# Design review: a minibinder against HypA

Target, the bacterial hydrogenase maturation factor HypA: MHEASIVQSLIDLVRENVPEGSRVRKVHVRVGLLTGISPDSMQFYFEILREGTPCEEADLAVALEPLKAECESCGRQMMLDEPLWLCPHCGGSRLRFANGDELNLSSIEVEDGENLHA

Starting binder, 71 residues: QEKSVEAEKSEDGRLIVLYPNGSVEYDSENVRQIAPNEFIIEKRTPDFLIVIRIIVKDNKVQFSARLTRLQ

Folding the sequences together gives this model.
């Protein structure tokens, strides 16, 4: 995936899902470890592409989604913070991943200026 | 006066989400109500299938969207 087009799509999605005139404070994105998406590249493009949008003063928070894996050799289930192709317990090469392709806009924080929630 | 967050389907089936500062509308053909307070909206762009989930609870909107690459 190309991070610039992803960030543009996220900004467009945010704009379409907040009321006209909203100021967005923070955008939260979760990204799967098997996507190859660089959080640093997303931050770079976000700072460029947010201009003139509801996100123009917003922060982007990018989190890498942990990878849920099962070793078919030893049967262990594990959560990984990086893609591994060998089981860290038994050294087996038969890791099976249950996720890793996530690209999720998980929340949008909108500036709640003069309006208070009761 | 207290202001609230609401989500309702209009007579023509559009989903309208009301916030204190305005509203967002979603076309009826893309909206599926899966619970009284929970809605799924599917959208397609040239690059992505986008599945939006909206839950209205406790005077708040829980929003999330999954983007899946097309091709």
């Amino acid at each position: 995936m190309h991070e610039a087009s992803i960030v543009q799509s996220l900004i467009d999605l945010v704009r379409e899902n907040v009321p006209e005139g909203s100021r967005v404070r923070k955008v939260h994105v979760r990204v799967g470890l098997l996507t190859g998406i660089s959080p640093d590249s997303m931050q770079f493009y976000f700072e460029i592409l947010r201009e003139g949008t509801p996100c123009e003063e917003a922060d982007l928070a990018v989190a890498l989604e942990p990878l849920k894996a099962e070793c078919e050799s030893c049967g262990r289930q594990m959560m990984l913070d990086e893609p591994l192709w060998l089981c860290p317990h038994c050294g087996g090469s038969r890791l099976r991943f249950a996720n890793g392709d996530e690209l999720n806009l998980s929340s949008i924080e909108v500036e709640d200026g003069e309006n208070l929630h009761a | 006066q207290e202001k609230s967050v609401e989500a309702e389907k209009s007579e023509d089936g559009r989903l309208i989400v009301l916030y204190p500062n305005g509203s967002v509308e979603y076309d009826s053909e893309n909206v599926r109500q899966i619970a009284p307070n929970e809605f799924i909206i599917e959208k397609r762009t040239p690059d992505f299938l986008i599945v939006i989930r909206i839950i209205v609870k406790d005077n708040k909107v829980q929003f999330s969207a999954r983007l899946t690459r097309l091709q």

The site combined a target helix, bearing Ser9, Leu10, Leu13, Glu16 and Asn17, the following loop around Pro19, and a strand running from Leu103 to Ile108. The binder's seventh strand paired with that strand, while neighbouring strands covered the helix and loop. All structures and outcomes here were computed, and none was measured.

## 1. S23V, I34V, I52T, F63L

This variant scored above the starting design and became the parent. Binder Thr52 only grazed target Leu13, where isoleucine had packed, and binder Leu63 kept target Asn17 but gave up Leu105 and Ile108. Elsewhere, binder Phe48 gained target Ile6, and binder Arg66 gained target Asn104. Smaller side chains may have let the sheet settle differently, but no single mutation can be credited.

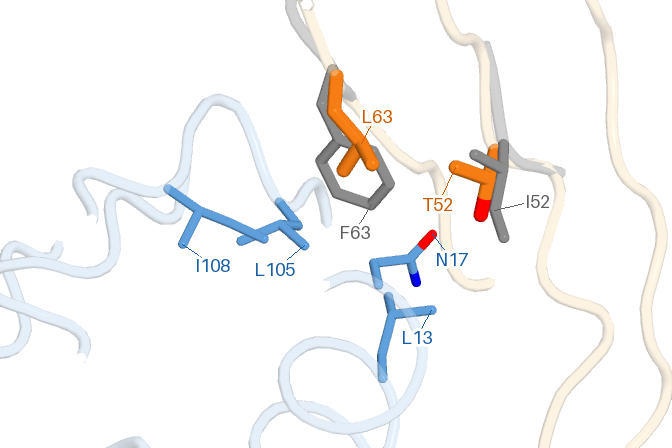
F63L and I52T near target Leu13, Asn17, Leu105 and Ile108, with old side chains gray, new ones orange and target residues blue. In every panel, a dashed line is a polar contact in that particular model; the description keeps to bonds found in a majority of the models.

## 2. Q1F, G22S, I50Y

The result was a large predicted loss. Binder Ile50 had rested on target Leu13; tyrosine kept that contact and added a hydrogen bond to target Ser9, while binder Asn21 lost target Pro19. The added bond did not rescue the variant. The ring may have been too bulky, though G22S could also have strained the binder's backbone.

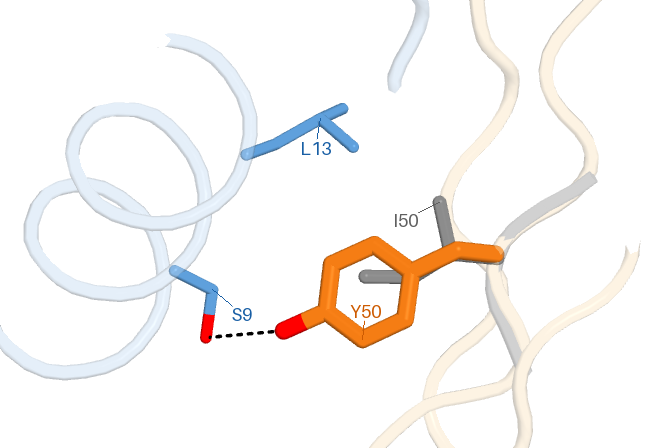
I50Y beside target Ser9 and Leu13.

## 3. Y19H, D47Y, R66L, R69W

These mutations scored level with the parent, which was kept. Binder Trp69 spread across target His2, Ile6, Thr35, Ile37 and Leu103, far more than arginine had touched. Binder Tyr47 packed on target Ser5, and binder His19 retained target Pro19. Binder Leu66, however, forfeited arginine's salt bridge to target Asp101. Gains and losses may have cancelled.

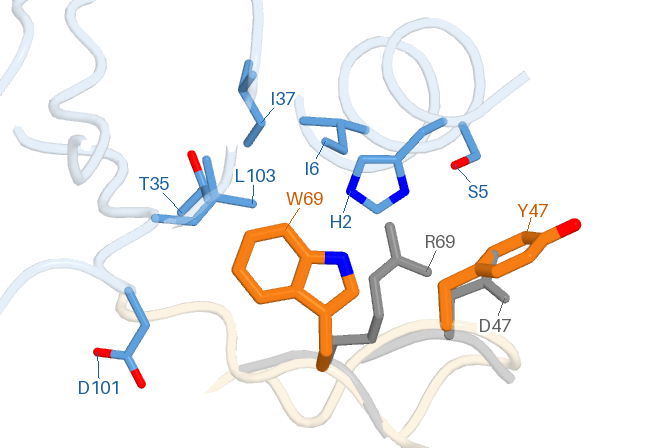
R69W and D47Y with target His2, Ser5, Ile6, Thr35, Ile37 and Leu103.

## 4. Y26F, F48A, A65D, R69Y

The variant scored far below the parent and yielded no reliable binding pose. Y26F removed the hydroxyl that probably bonded to target Asn17, and F48A removed the ring covering target Ile6, Ser9 and Leu103. A65D put a charge where the binder's backbone paired with target Leu105. Any of these could have hurt.

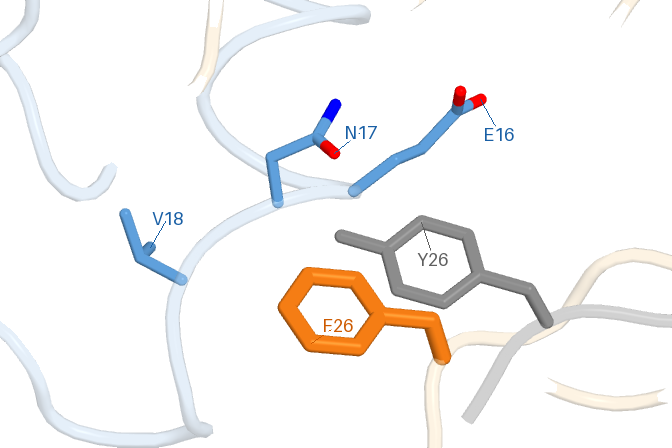
Y26F laid onto the parent's pose, near target Glu16, Asn17 and Val18.

## 5. Q1H, I50K, R66Y

A large predicted loss followed. Binder Lys50 traded packing on target Leu13 for a salt bridge to Glu16. Binder Tyr66 still lay against target Glu102 and Asn104 but lost the Asp101 bridge. Since variant 3 had also lost that bridge without falling behind, the charge at position 50 seemed the likelier problem.

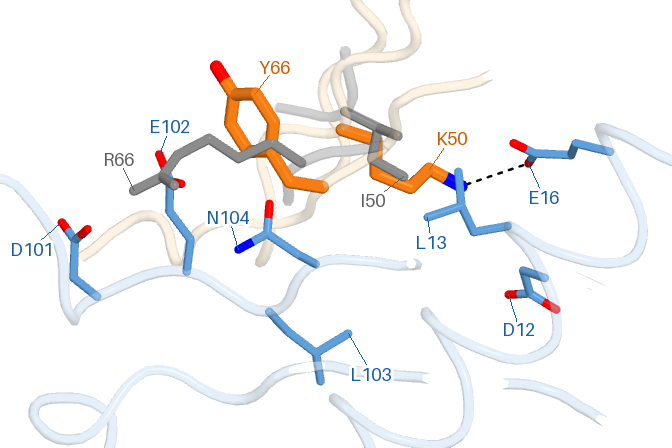
R66Y and I50K with target Leu13, Glu16, Asp101, Glu102 and Asn104.

## 6. Y19S, G22A, R66H, L67M

This set scored well below the parent. Binder Ser19 scarcely reached target Pro19, where tyrosine had packed, and binder His66 exchanged the bridge to target Asp101 for a hydrogen bond to Asn104. Binder Met67 preserved leucine's contacts. The pose shifted and binder Val24 left target Asn17 and Val18, suggesting a looser hold on the loop.

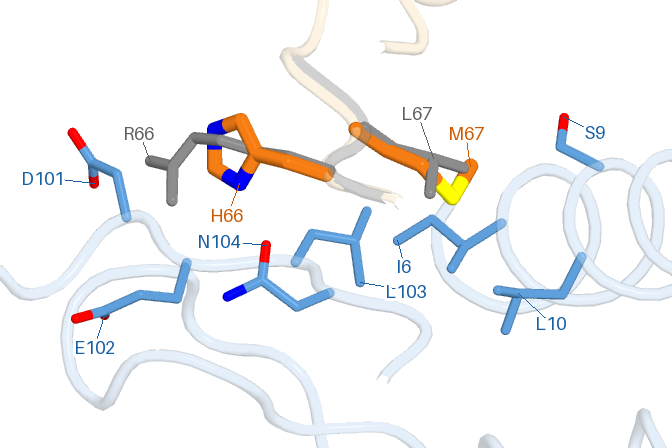
L67M and R66H with target Ser9, Leu10, Asp101, Leu103 and Asn104.

## 7. V23L, I50D, R66H

The predicted loss was large. Binder Asp50 made only glancing contact with target Leu13, and binder His66 again bonded to target Asn104 instead of Asp101. Binder position 23 remained peripheral. A short, charged side chain is a poor partner for leucine, which plausibly contributed.

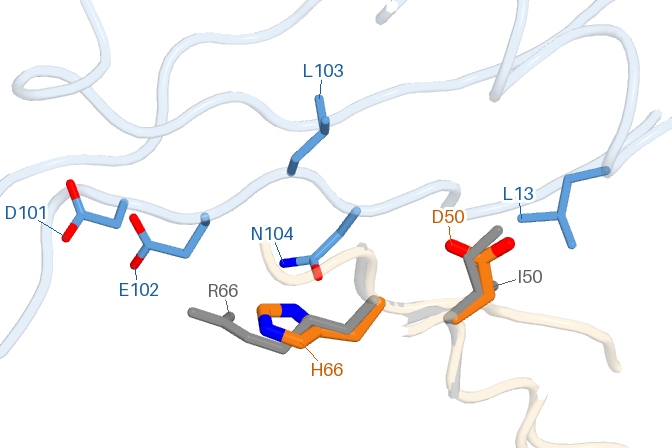
R66H and I50D with target Leu13, Asp101 and Asn104.

## 8. V24F, I50H, I54V, A65E

This variant fell far below the parent, and no dependable pose emerged. Binder Val24 had fitted against target Asn17, Val18 and Pro19, where a ring might not have had room. The mutations also brought polar groups toward target Leu13 and Leu105. Their effects could not be separated.

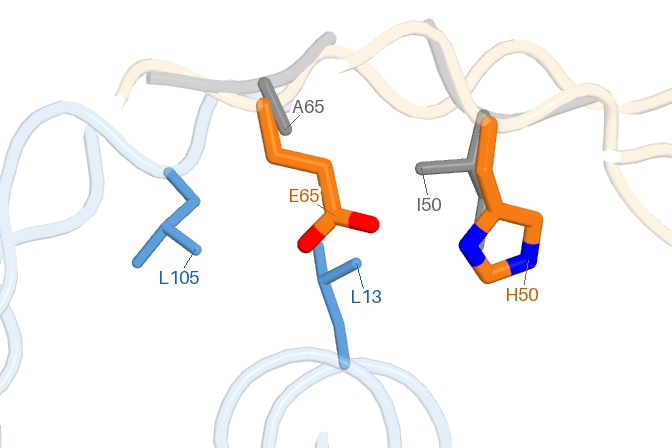
A65E and I50H laid onto the parent's pose, beside target Leu13 and Leu105.

## 9. K9F, V31A, K43R, L63F

The prediction was essentially unchanged, and the parent stayed. Binder Arg43 maintained lysine's salt bridge to target Glu16, and binder Phe63 recovered target Leu105 and Ile108. Binder positions 9 and 31 lay outside the interface. Either positive residue apparently served at 43, and the extra packing at 63 brought no evident benefit.

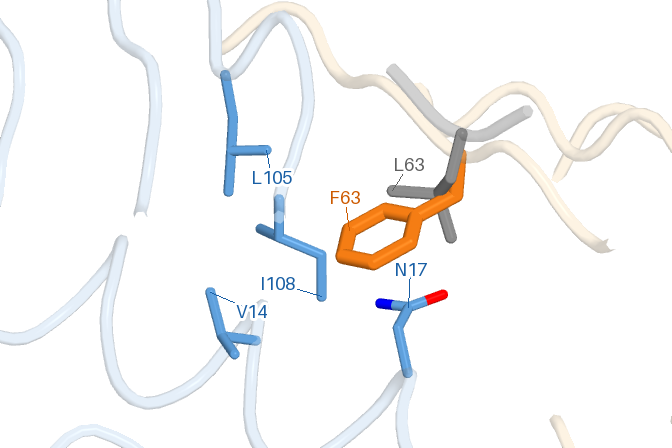
L63F near target Asn17, Leu105 and Ile108.

## 10. V17I, N21G, A65F

Together these produced a large predicted loss. Binder Phe65 kept the backbone pairing and added packing on target Leu13, Asn17, Leu105 and Ile108. Yet the pose moved, and binder Phe48 lost target Ser9 and Leu103, so the new ring may have acted as a wedge. N21G also removed a hydrogen bond to target Ser22.

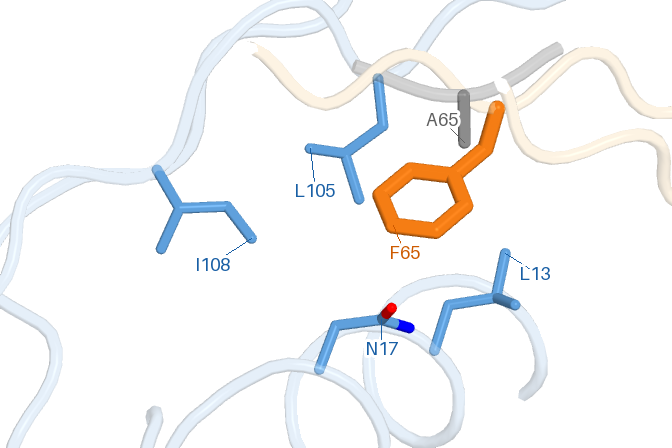
A65F among target Leu13, Asn17, Leu105 and Ile108.

## 11. T52L, I54T, S64Y, R66L

The variant scored far below the parent, with its placement on the target uncertain. Binder Ser64 had sat against target Ser106, and binder Thr52 had brushed target Leu13 and Asn17; both became larger. Crowding was possible, but without a pose the cause remained open.

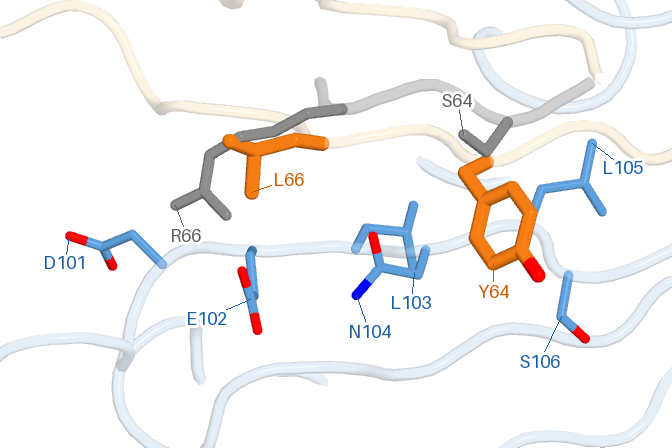
R66L and S64Y along the target stretch from Asp101 to Ser106.

## 12. V23Q, Y26I, L63F

This combination scored below the parent. Binder Ile26 lost tyrosine's hydrogen bond and packing with target Asn17, while binder Gln23 stayed marginal and binder Phe63 regained target Leu105 and Ile108. Because L63F had been tolerated in variant 9, Y26I was the leading suspect.

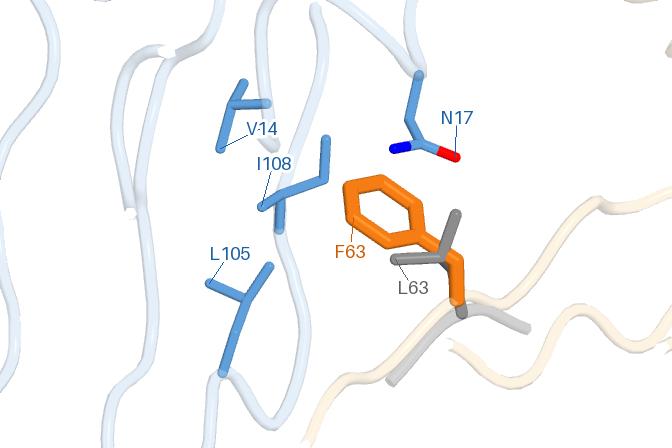
L63F with target Val14, Asn17, Leu105 and Ile108.

## 13. K43H, F48Q, T52M, L67V

The outcome was a large predicted loss. Binder His43 let go of target Glu16, and binder Gln48 replaced broad packing with a hydrogen bond to target Ser9. Binder Val67 lost target Leu10 and the backbone bond to Leu103. Binder Met52 packed on target Leu13, evidently too little to compensate.

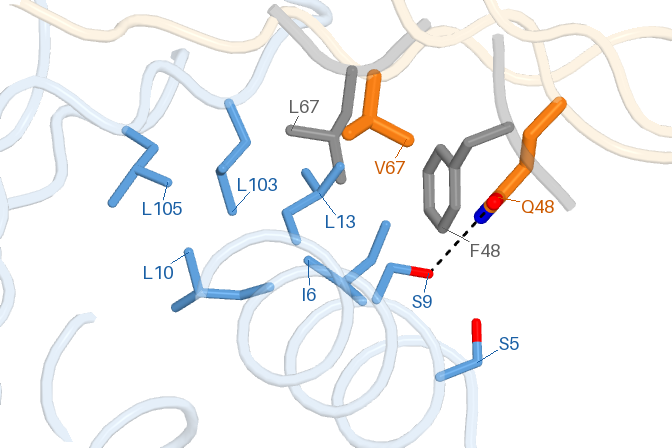
L67V and F48Q with target Ile6, Ser9, Leu10 and Leu103.

## 14. N21D, A65E, R66F

This variant landed far below the parent and had no trustworthy pose. Binder Arg66's bridge to target Asp101 was no longer possible, and binder Asp21 added charge where asparagine had met target Pro19 and Ser22. As in variants 4 and 8, binder position 65 became acidic, perhaps burying a charge beside target Leu105.

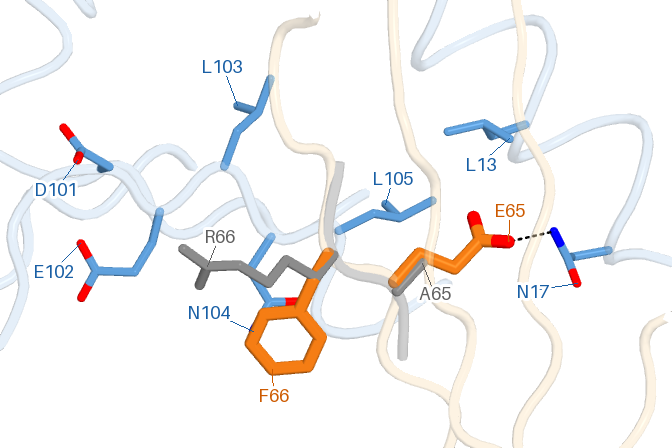
A65E and R66F near target Leu13, Asp101, Asn104 and Leu105.

## 15. N37G, N59G, R69P

These mutations gave a predicted gain, and the variant became the parent. Binder Pro69 packed on target Met1, whereas arginine had only skimmed His2, Ser5 and Ile6. Both glycines lay in binder loops away from the target. They may have eased turns, and proline may have stiffened the strand's end, but the contacts alone did not explain the gain.

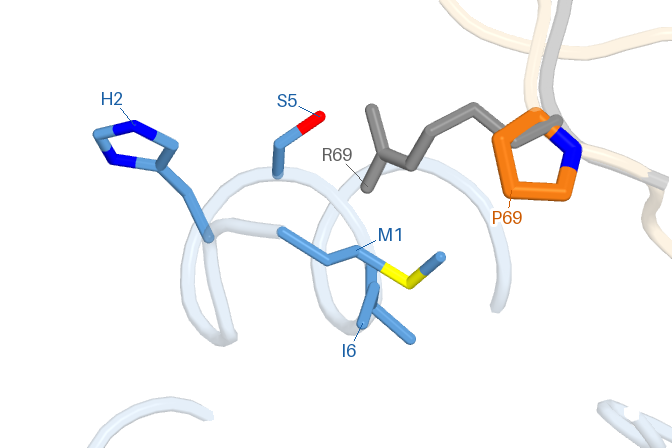
R69P near target Met1, His2, Ser5 and Ile6.

## 16. K43N, F48Y, L67N

The variant scored far below its new parent. Binder Asn43 lost the bridge to target Glu16, and binder Tyr48 kept target Ile6 and Leu103 but not Ser9. Binder Asn67 added hydrogen bonds along the target strand while abandoning target Leu10. Those bonds apparently did not repay the lost salt bridge and hydrophobic packing.

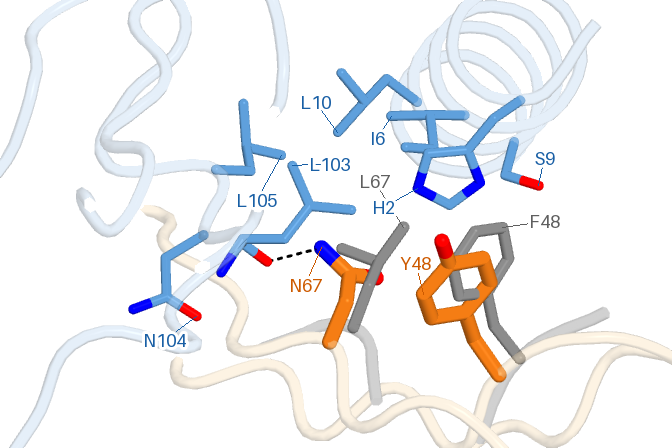
L67N and F48Y with target Ile6, Ser9, Leu10, Leu103 and Asn104.

## The resulting design

Variant 15 was best overall, scoring above the start with a confidently predicted interface. It carried S23V, I34V, N37G, I52T, N59G, F63L and R69P.

Final sequence: QEKSVEAEKSEDGRLIVLYPNGVVEYDSENVRQVAPGEFIIEKRTPDFLIVTRIIVKDGKVQLSARLTPLQ

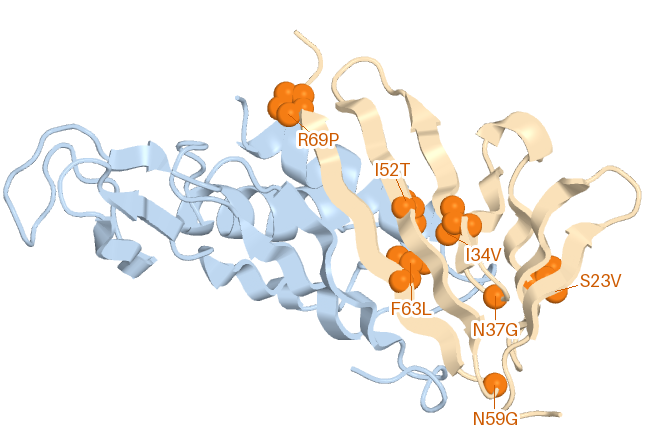
The whole final complex, with the target pale blue, the binder pale orange and side chains that differ from the start as orange spheres.

## What the predictions favor

The predictions favored backbone pairing from binder positions 65 and 67 to target Leu105 and Leu103, with a small alanine at 65. Beside it, binder Phe48, Ile50 and Leu67 supplied hydrophobic cover for target Ile6, Leu13, Leu10 and Leu103. Every variant altering one of these four binder residues lost heavily, although none altered it alone.

Around that core, the models favored lysine or arginine at binder position 43 for target Glu16, Tyr26 for target Asn17, and compact Val24 plus a ring at 19 for target Pro19. Binder Arg66 complemented target Asp101, but was replaceable in one setting. Binder position 63 accepted leucine or phenylalanine, and the best design had proline at 69.

The changes to avoid, on these predictions, were charge or bulk at binder positions 50 and 65, and trading the core's hydrophobic packing for extra polar bonds.